Researcher: The target is the ribosome assembly RNA-binding protein YhbY from Peptoniphilaceae.

Target sequence: MITGKQRAQLKRLSHGMKPLMQIGKNGITPGVIEQIDKLLEDHELVKIALLQNTAVELNEAAQILTEALDAEFVQGIGSKLTLYRPAKEDPVIVLE

Starting nanobody, numbered sequentially along the chain: QLQLVESGGGLVQAGGSLRLSCTASGRVKFMGWFRQGPGKEREFVALIFWNSGRTYYADSVKGRFTISRDNAKNTLYLQMNSLKSEDTAVYYCAAIADRGSDDESYGYWGKGTRVTVSS

Computed backbone of the complex, before any changes:
């Protein structure tokens, strides 16, 4: 679990980032989980957009994805969700 | 690789009940149900996290469907009550395998079981 200072650091790093993927009306399928898993390993910090007609609310998506992927919640604003997980191989982001 | 075997589908009259089952061949982080009605895209129904037991439901089934698990049998259930014609669909079991040293596949789908609700 990351600290408040670490979360603030990650929020600053995520400023201006474009979403790397979207969640639509089919919700959080196994394929969605698998895609986000790869994005977290590749990028460590990932922004995801929930489309207007998605089957899940943003808070539910955060709970599902953090538990499913062993990831940390960084930020949820509007329709955007930011997650963090250090890469298993050669992590790049150094937390404060 | 993880195998998912569904059962329990069938024909039922509106207002009736069915219970679907899905047995997984290995460890899972969560399992859930999705469905695809005639001429529609596949949609989320319910999911349960295996360790915590936390559940989530689509708005369309809240109060009528209950997802549950039996850890000893490694089996997922969906109790469907107060069935409506709109619930007619092929129901698919889905799972995310518990990640370990063998991470060749992450997500899995069953072949589906058909539920038909007649009026």
């Amino acid at each position: 679990m990351i600290t408040g200072k670490q979360r603030a650091q990650l929020k600053r790093l995520s400023h201006g980032m474009k979403p790397l993927m979207q969640i639509g009306k089919n919700g959080i399928t196994p394929g969605v989980i698998e895609q986000i898993d790869k994005l977290l390993e590749d990028h460590e910090l990932v922004k995801i957009a929930l489309l207007q007609n998605t089957a899940v609310e943003l808070n539910e998506a955060a709970q599902i994805l953090t538990e499913a992927l062993d990831a940390e919640f960084v930020q949820g604003i509007g329709s955007k969700l930011t997650l963090y997980r250090p890469a298993k191989e050669d992590p790049v982001i150094v937390l404060e | 690789q993880l195998q998912l075997v569904e059962s329990g589908g069938g024909l039922v009259q509106a207002g009736g009940s069915l219970r679907l089952s899905c047995t997984a061949s290995g460890r899972v982080k969560f399992m859930g149900w999705f469905r695809q009605g005639p001429g529609k895209e596949r949609e989320f129904v319910a999911l349960i996290f295996w360790n915590s037991g936390r559940t989530y439901y689509a708005d369309s089934v809240k109060g009528r469907f209950t997802i549950s698990r039996d850890n000893a049998k490694n089996t997922l259930y969906l109790q469907m009550n107060s069935l409506k014609s709109e619930d007619t669909a092929v129901y698919y079991c889905a799972a995310i395998a518990d990640r370990g040293s063998d991470d060749e596949s992450y997500g899995y789908w069953g072949k589906g079981t058909r539920v038909t609700v007649s009026s």

Modeller: Every structure and every effect on binding described here comes from computation, not from experiment.

Researcher: The first mutation is Ile96Arg, where the binder's isoleucine rests against target Pro30 and Ile33. What happens?

Modeller: Predicted affinity is far lower, and no reliable binding arrangement emerges. Arginine probably brings a charge onto a nonpolar patch that cannot compensate for its loss of water. The starting design remains the template.

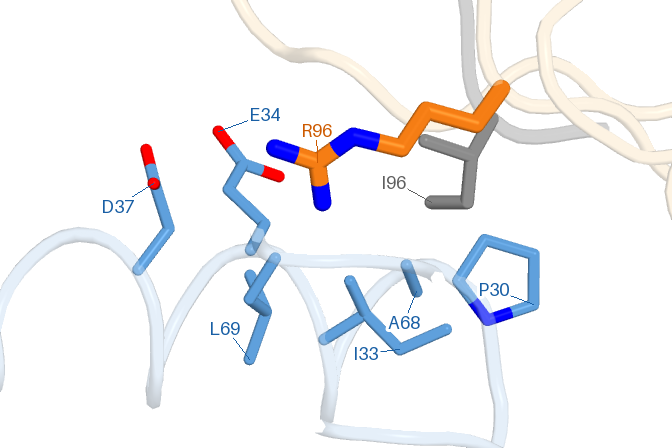
Ile96Arg near target Pro30 and Ile33, with the old side chain gray, the new one orange and target residues blue. These views use one predicted model apiece and draw its polar contacts as dashes; the discussion ignores those that don't recur across predictions.

Researcher: What about Phe49His with Arg99Gln? Phe49 lies against target Ile64, Glu67 and Ala68, while Arg99 has no consistent partner.

Modeller: The modelled interface deteriorates sharply, leaving the binder's placement uncertain. A smaller, more polar ring may cover that helix poorly, although the two mutations are not separated.

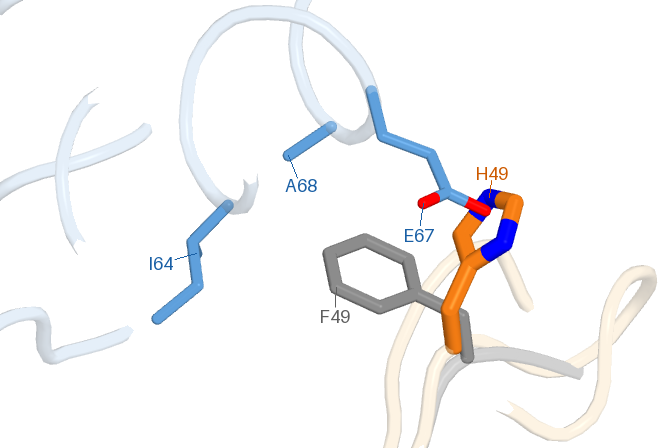
Phe49His, overlaid on the template's pose, beside target Ile64, Glu67 and Ala68.

Researcher: And Phe49Tyr alone, at those same contacts?

Modeller: That variant is expected to be a much weaker binder, with no dependable docking geometry. Tyrosine adds only a hydroxyl, so the site seems to lack either room or a hydrogen-bond partner for it.

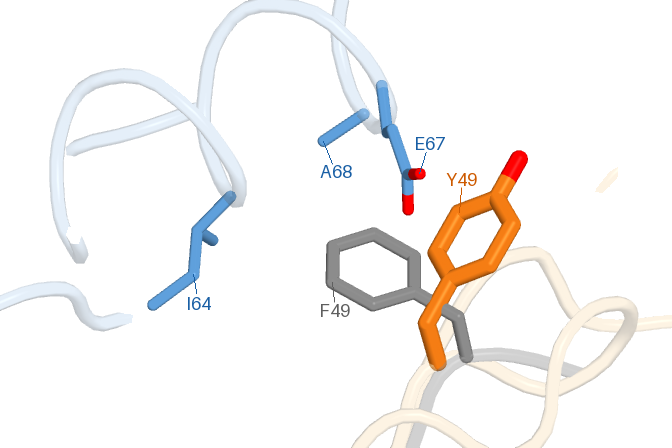
Phe49Tyr with target Ile64, Glu67 and Ala68.

Researcher: Tyr106 on the binder only grazes target Glu34. How does Tyr106Leu fare?

Modeller: Predicted affinity increases, and this becomes the template. Leucine settles against target Glu34 and Asp37, perhaps fitting the helix more easily than a bulky ring. Elsewhere, binder Lys29 loses its hydrogen bond to the target's Ala68 backbone, and binder Phe44 leaves target Ala55.

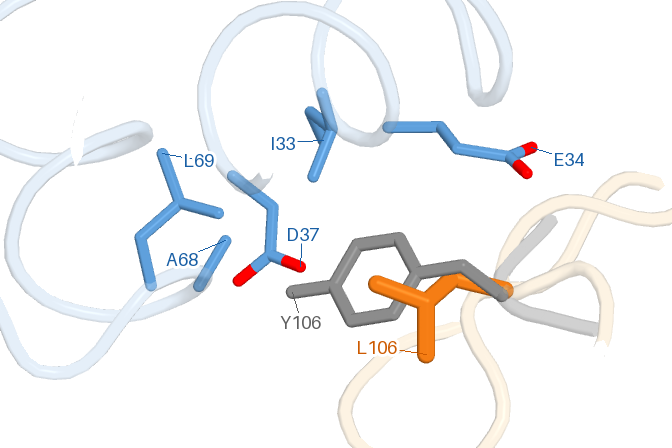
Tyr106Leu near target Glu34 and Asp37.

Researcher: Ser52Asn replaces a serine that hydrogen-bonds to target Glu67. What follows?

Modeller: Predicted affinity decreases. Asparagine makes only marginal contact with Glu67, suggesting that its longer amide cannot reproduce the hydroxyl's bonding geometry.

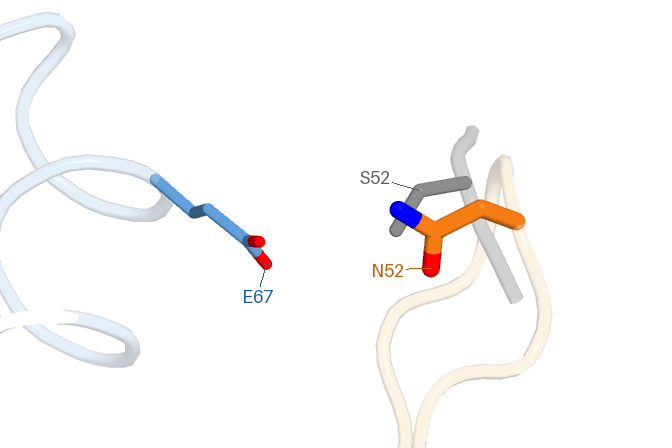
Ser52Asn beside target Glu67.

Researcher: Next is Gly100Asp with Leu106Asn. The glycine has no lasting contact, and the leucine lies on target Glu34 and Asp37.

Modeller: This is expected to be a weaker binder. Asp100 finds no steady partner, and Asn106 trades the packing for a backbone hydrogen bond to Glu34. Binder Lys29 regains its hydrogen bond, and binder Lys62 pairs with target Glu60. Lost packing or extra negative charge near an acidic surface could outweigh those gains.

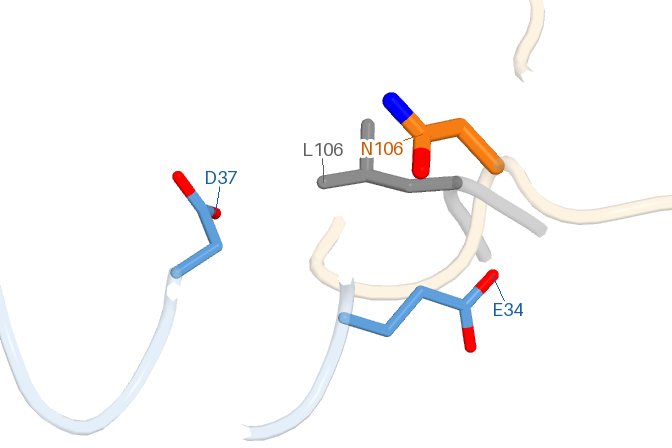
Leu106Asn with target Glu34 and Asp37.

Researcher: How about Ile96Tyr with Ser105Thr? Ile96 covers target Pro30 and Ile33, and Ser105 just brushes target Glu34.

Modeller: Predicted affinity is about the same, so the template stays. Tyrosine keeps both contacts and adds Glu34, which threonine still only brushes. Binder Leu106 loses target Asp37, and binder Gly107 loses a backbone hydrogen bond to Glu34, so gains and losses may cancel.

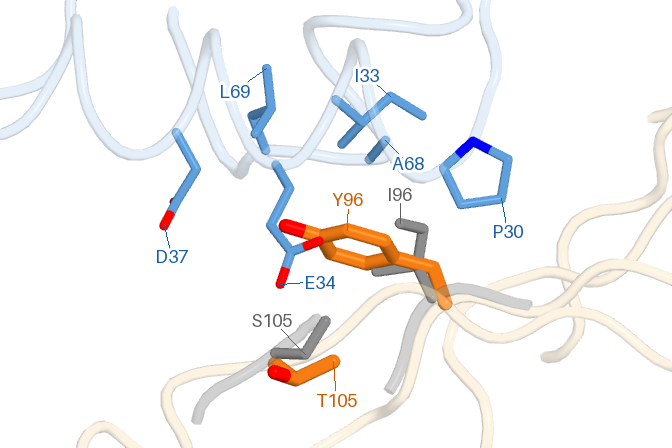
Ile96Tyr and Ser105Thr near target Pro30, Ile33, Glu34 and Asp37.

Researcher: Consider Tyr56Ser with Leu106Arg. Tyr56 lies on target Glu60 and Ile64 and hydrogen-bonds to Gln63; Leu106 meets target Glu34 and Asp37.

Modeller: Predicted affinity decreases steeply, and the binder cannot be placed with confidence. Removing the tyrosine's broad surface is a plausible cause, though arginine may contribute.

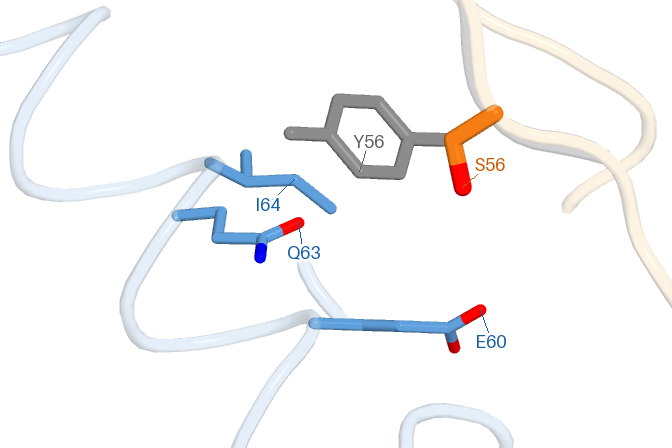
Tyr56Ser, overlaid on the template's pose, with target Glu60, Gln63 and Ile64.

Researcher: What of Arg54Asn with Leu106Lys? Arg54 forms a salt bridge with target Glu67, and Leu106 again sits against target Glu34 and Asp37.

Modeller: The modelled interface improves, and both mutations enter the template. Asn54 hydrogen-bonds to Glu67, while Lys106 only skims Glu34. Binder Lys29 recovers its bond to the target's Ala68 backbone, and binder Phe34 and Phe44 gain target Ile28 and Val56, respectively. Lysine may suit the acidic surroundings, or the binder may seat better overall, but neither mutation can be credited alone.

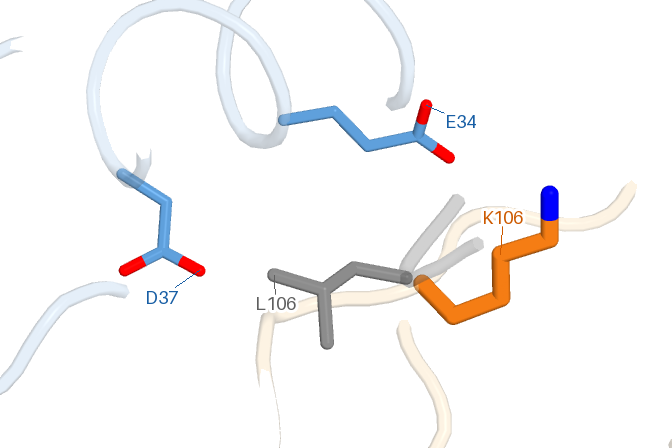
Leu106Lys beside target Glu34 and Asp37.

Researcher: Does Ile96Met, over target Pro30 and Ile33, make a difference?

Modeller: Predicted affinity is essentially unchanged, and the template keeps isoleucine. Methionine touches the same two residues, probably supplying equivalent nonpolar cover, although binder Ser105 loses a hydrogen bond to target Asp37.

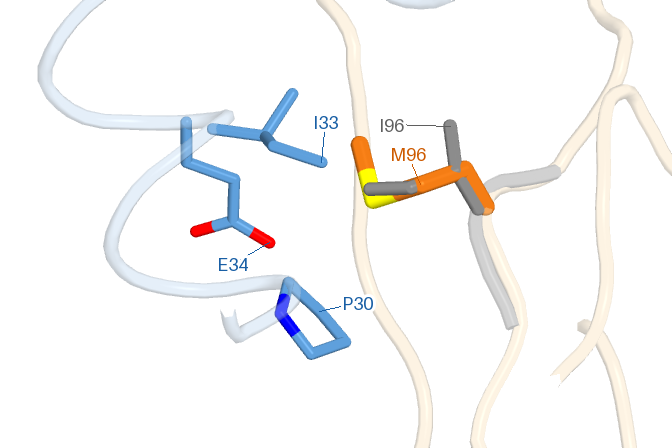
Ile96Met with target Pro30, Ile33 and Glu34.

Researcher: Then Asn54Val with Asp102Trp? Asn54 hydrogen-bonds to target Glu67, and the backbone of Asp102 to target Lys88.

Modeller: This variant is expected to be a far weaker binder, and it yields no trustworthy complex. Valine's side chain cannot hydrogen-bond, and tryptophan may crowd or reshape the binder's loop. Either could be responsible.

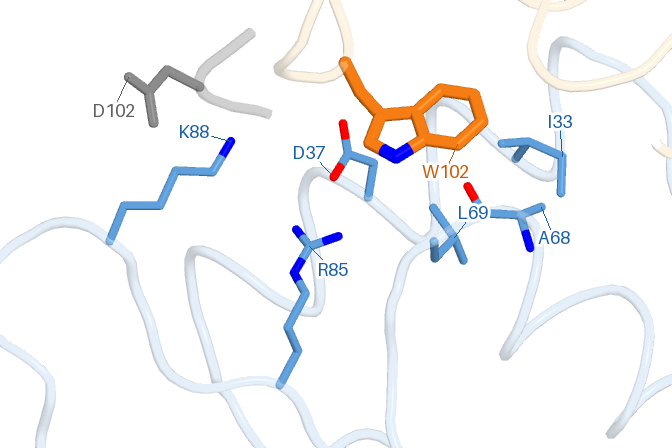
Asp102Trp, overlaid on the template's pose, near target Asp37, Arg85 and Lys88.

Researcher: Another variant combines Lys29Phe and Ser105Tyr. Lys29 bonds to the target's Ala68 backbone and forms a salt bridge with Asp70. Ser105 nestles against target Asp37, hydrogen-bonding through both backbone and side chain.

Modeller: Predicted affinity is much lower. Phe29 rests on target Glu67 and Ala68, while Tyr105 lies against target Asp37 and Leu69 and bonds to the latter's backbone. The new aromatic contacts apparently cannot replace the salt bridge and the original hydrogen bonds.

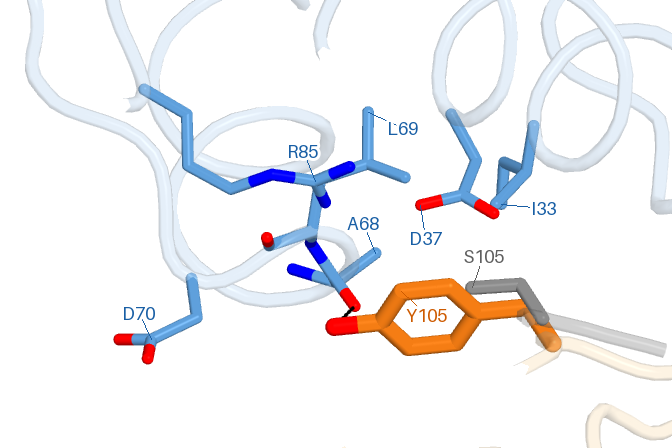
Ser105Tyr near target Asp37 and Leu69.

Researcher: What does Tyr56Thr do alone? In this template the ring spans target Glu60, Gln63 and Ile64.

Modeller: The modelled interface deteriorates severely, with no convincing bound orientation. Threonine is probably too short to span that stretch of helix, which would also fit the earlier variant carrying serine here.

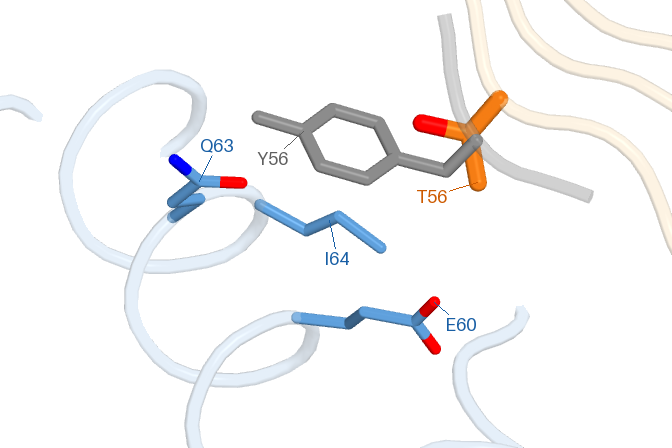
Tyr56Thr beside target Glu60, Gln63 and Ile64.

Researcher: And Phe30Met, where the phenylalanine contacts target Ile33 and Ala68?

Modeller: Predicted affinity is higher, and Met30 joins the template. It touches the same residues, so the contacts alone do not explain the gain. A flexible chain may fit between the two helices better than a rigid ring.

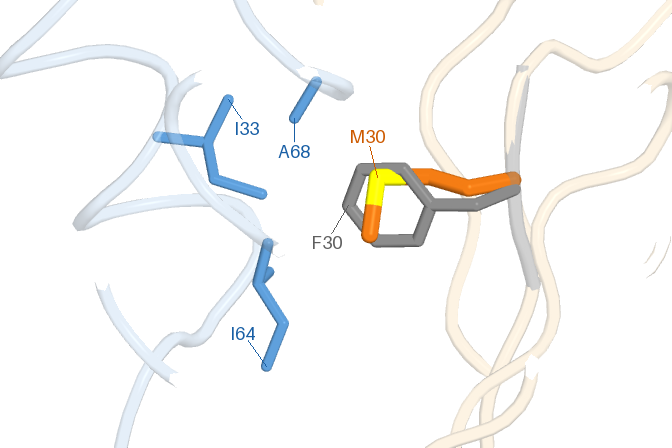
Phe30Met with target Ile33, Ile64 and Ala68.

Researcher: How does Ser52Met with Asp102Tyr compare? Ser52 hydrogen-bonds to target Glu67, and Asp102 now scarcely reaches target Lys88.

Modeller: Predicted affinity decreases greatly, and the binding geometry is unresolved. Methionine lacks serine's hydroxyl and needs more room, a likely cost, but the ring at position 102 could also interfere.

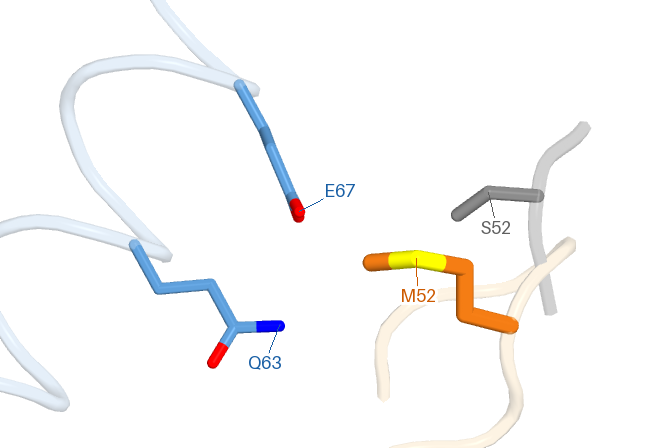
Ser52Met near target Gln63 and Glu67.

Researcher: What about Met30Tyr with Phe49Lys? Met30 touches target Ile33 and Ala68, and Phe49 covers target Ile64, Glu67 and Ala68.

Modeller: The result is expected to be a much weaker binder. Tyr30 moves onto Ile64 and hydrogen-bonds to Glu67, while Lys49 lies against Glu67 in a salt bridge. Binder Lys29 and Ser52 lose their hydrogen bonds, and binder Phe34 leaves target Pro30. The new polar pairings seem a poor exchange for nonpolar cover.

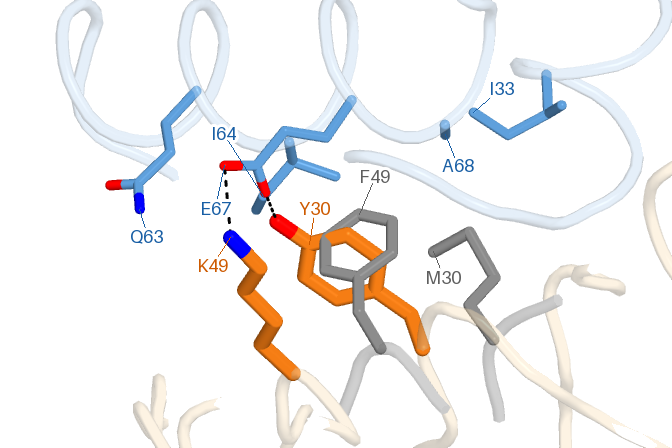
Met30Tyr and Phe49Lys among target Ile33, Ile64, Glu67 and Ala68.

Researcher: And Ile96Trp with Glu104His? Ile96 sits on target Pro30 and Ile33, while Glu104 lightly touches target Asp37 and Lys38.

Modeller: Predicted affinity is lower. Tryptophan adds target Thr29, histidine only grazes Asp37, and binder Lys29 gains a bond to the target's Glu67 backbone. However, binder Ser105 loses packing and a hydrogen bond with Asp37, and binder Arg42 loses its backbone bond to target Asn26. The large ring may displace its neighbours, though histidine's share is unknown.

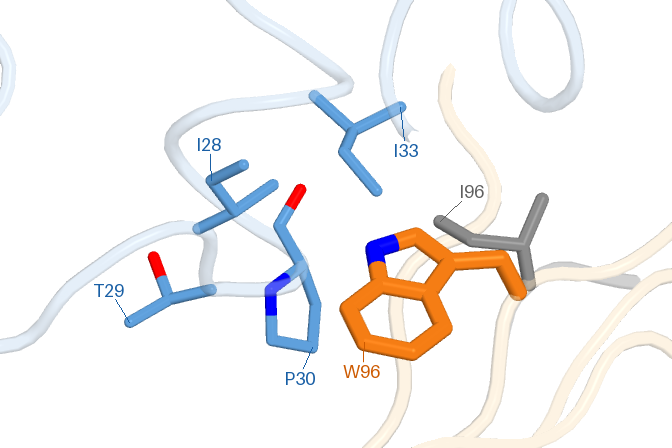
Ile96Trp with target Ile28, Thr29, Pro30 and Ile33.

Researcher: Which design ranks highest overall?

Modeller: The template carrying Phe30Met, Arg54Asn and Tyr106Lys. Its predicted affinity is far higher than the starting design's, and its interface is modelled with confidence.

Final sequence: QLQLVESGGGLVQAGGSLRLSCTASGRVKMMGWFRQGPGKEREFVALIFWNSGNTYYADSVKGRFTISRDNAKNTLYLQMNSLKSEDTAVYYCAAIADRGSDDESKGYWGKGTRVTVSS

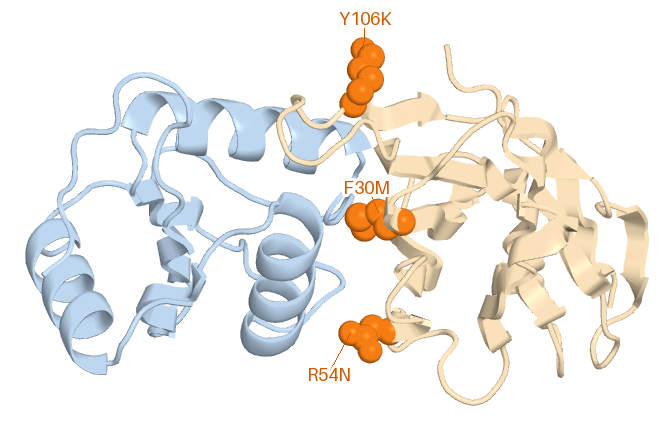
The whole final complex, with the target pale blue, the binder pale orange, and binder Met30, Asn54 and Lys106 as orange spheres.

Researcher: So what does this target want from a binder?

Modeller: The predictions favor nonpolar cover over two helices. Binder Phe34, Ala94, Ile96 and Trp109 gather around target Pro30, while binder Leu47, Phe49 and Tyr56 cover target Ile64. Between them, binder position 30 prefers methionine to phenylalanine. Position 49 favors phenylalanine and 56 a large ring, whereas 96 accepts isoleucine, methionine and apparently tyrosine.

Around that core, they favor polar partners for the target's acidic residues: binder Lys29 for Asp70, Ser52 and Asn54 for Glu67, and Ser105 for Asp37. Binder position 106 does well with leucine, or with lysine alongside Asn54.

They argue against arginine at 96, even an added hydroxyl at 49, a short side chain at 56 and a longer one at 52. Aromatics at 29, 102 and 105 and tryptophan at 96 also look unfavorable, though that evidence comes only from paired mutations.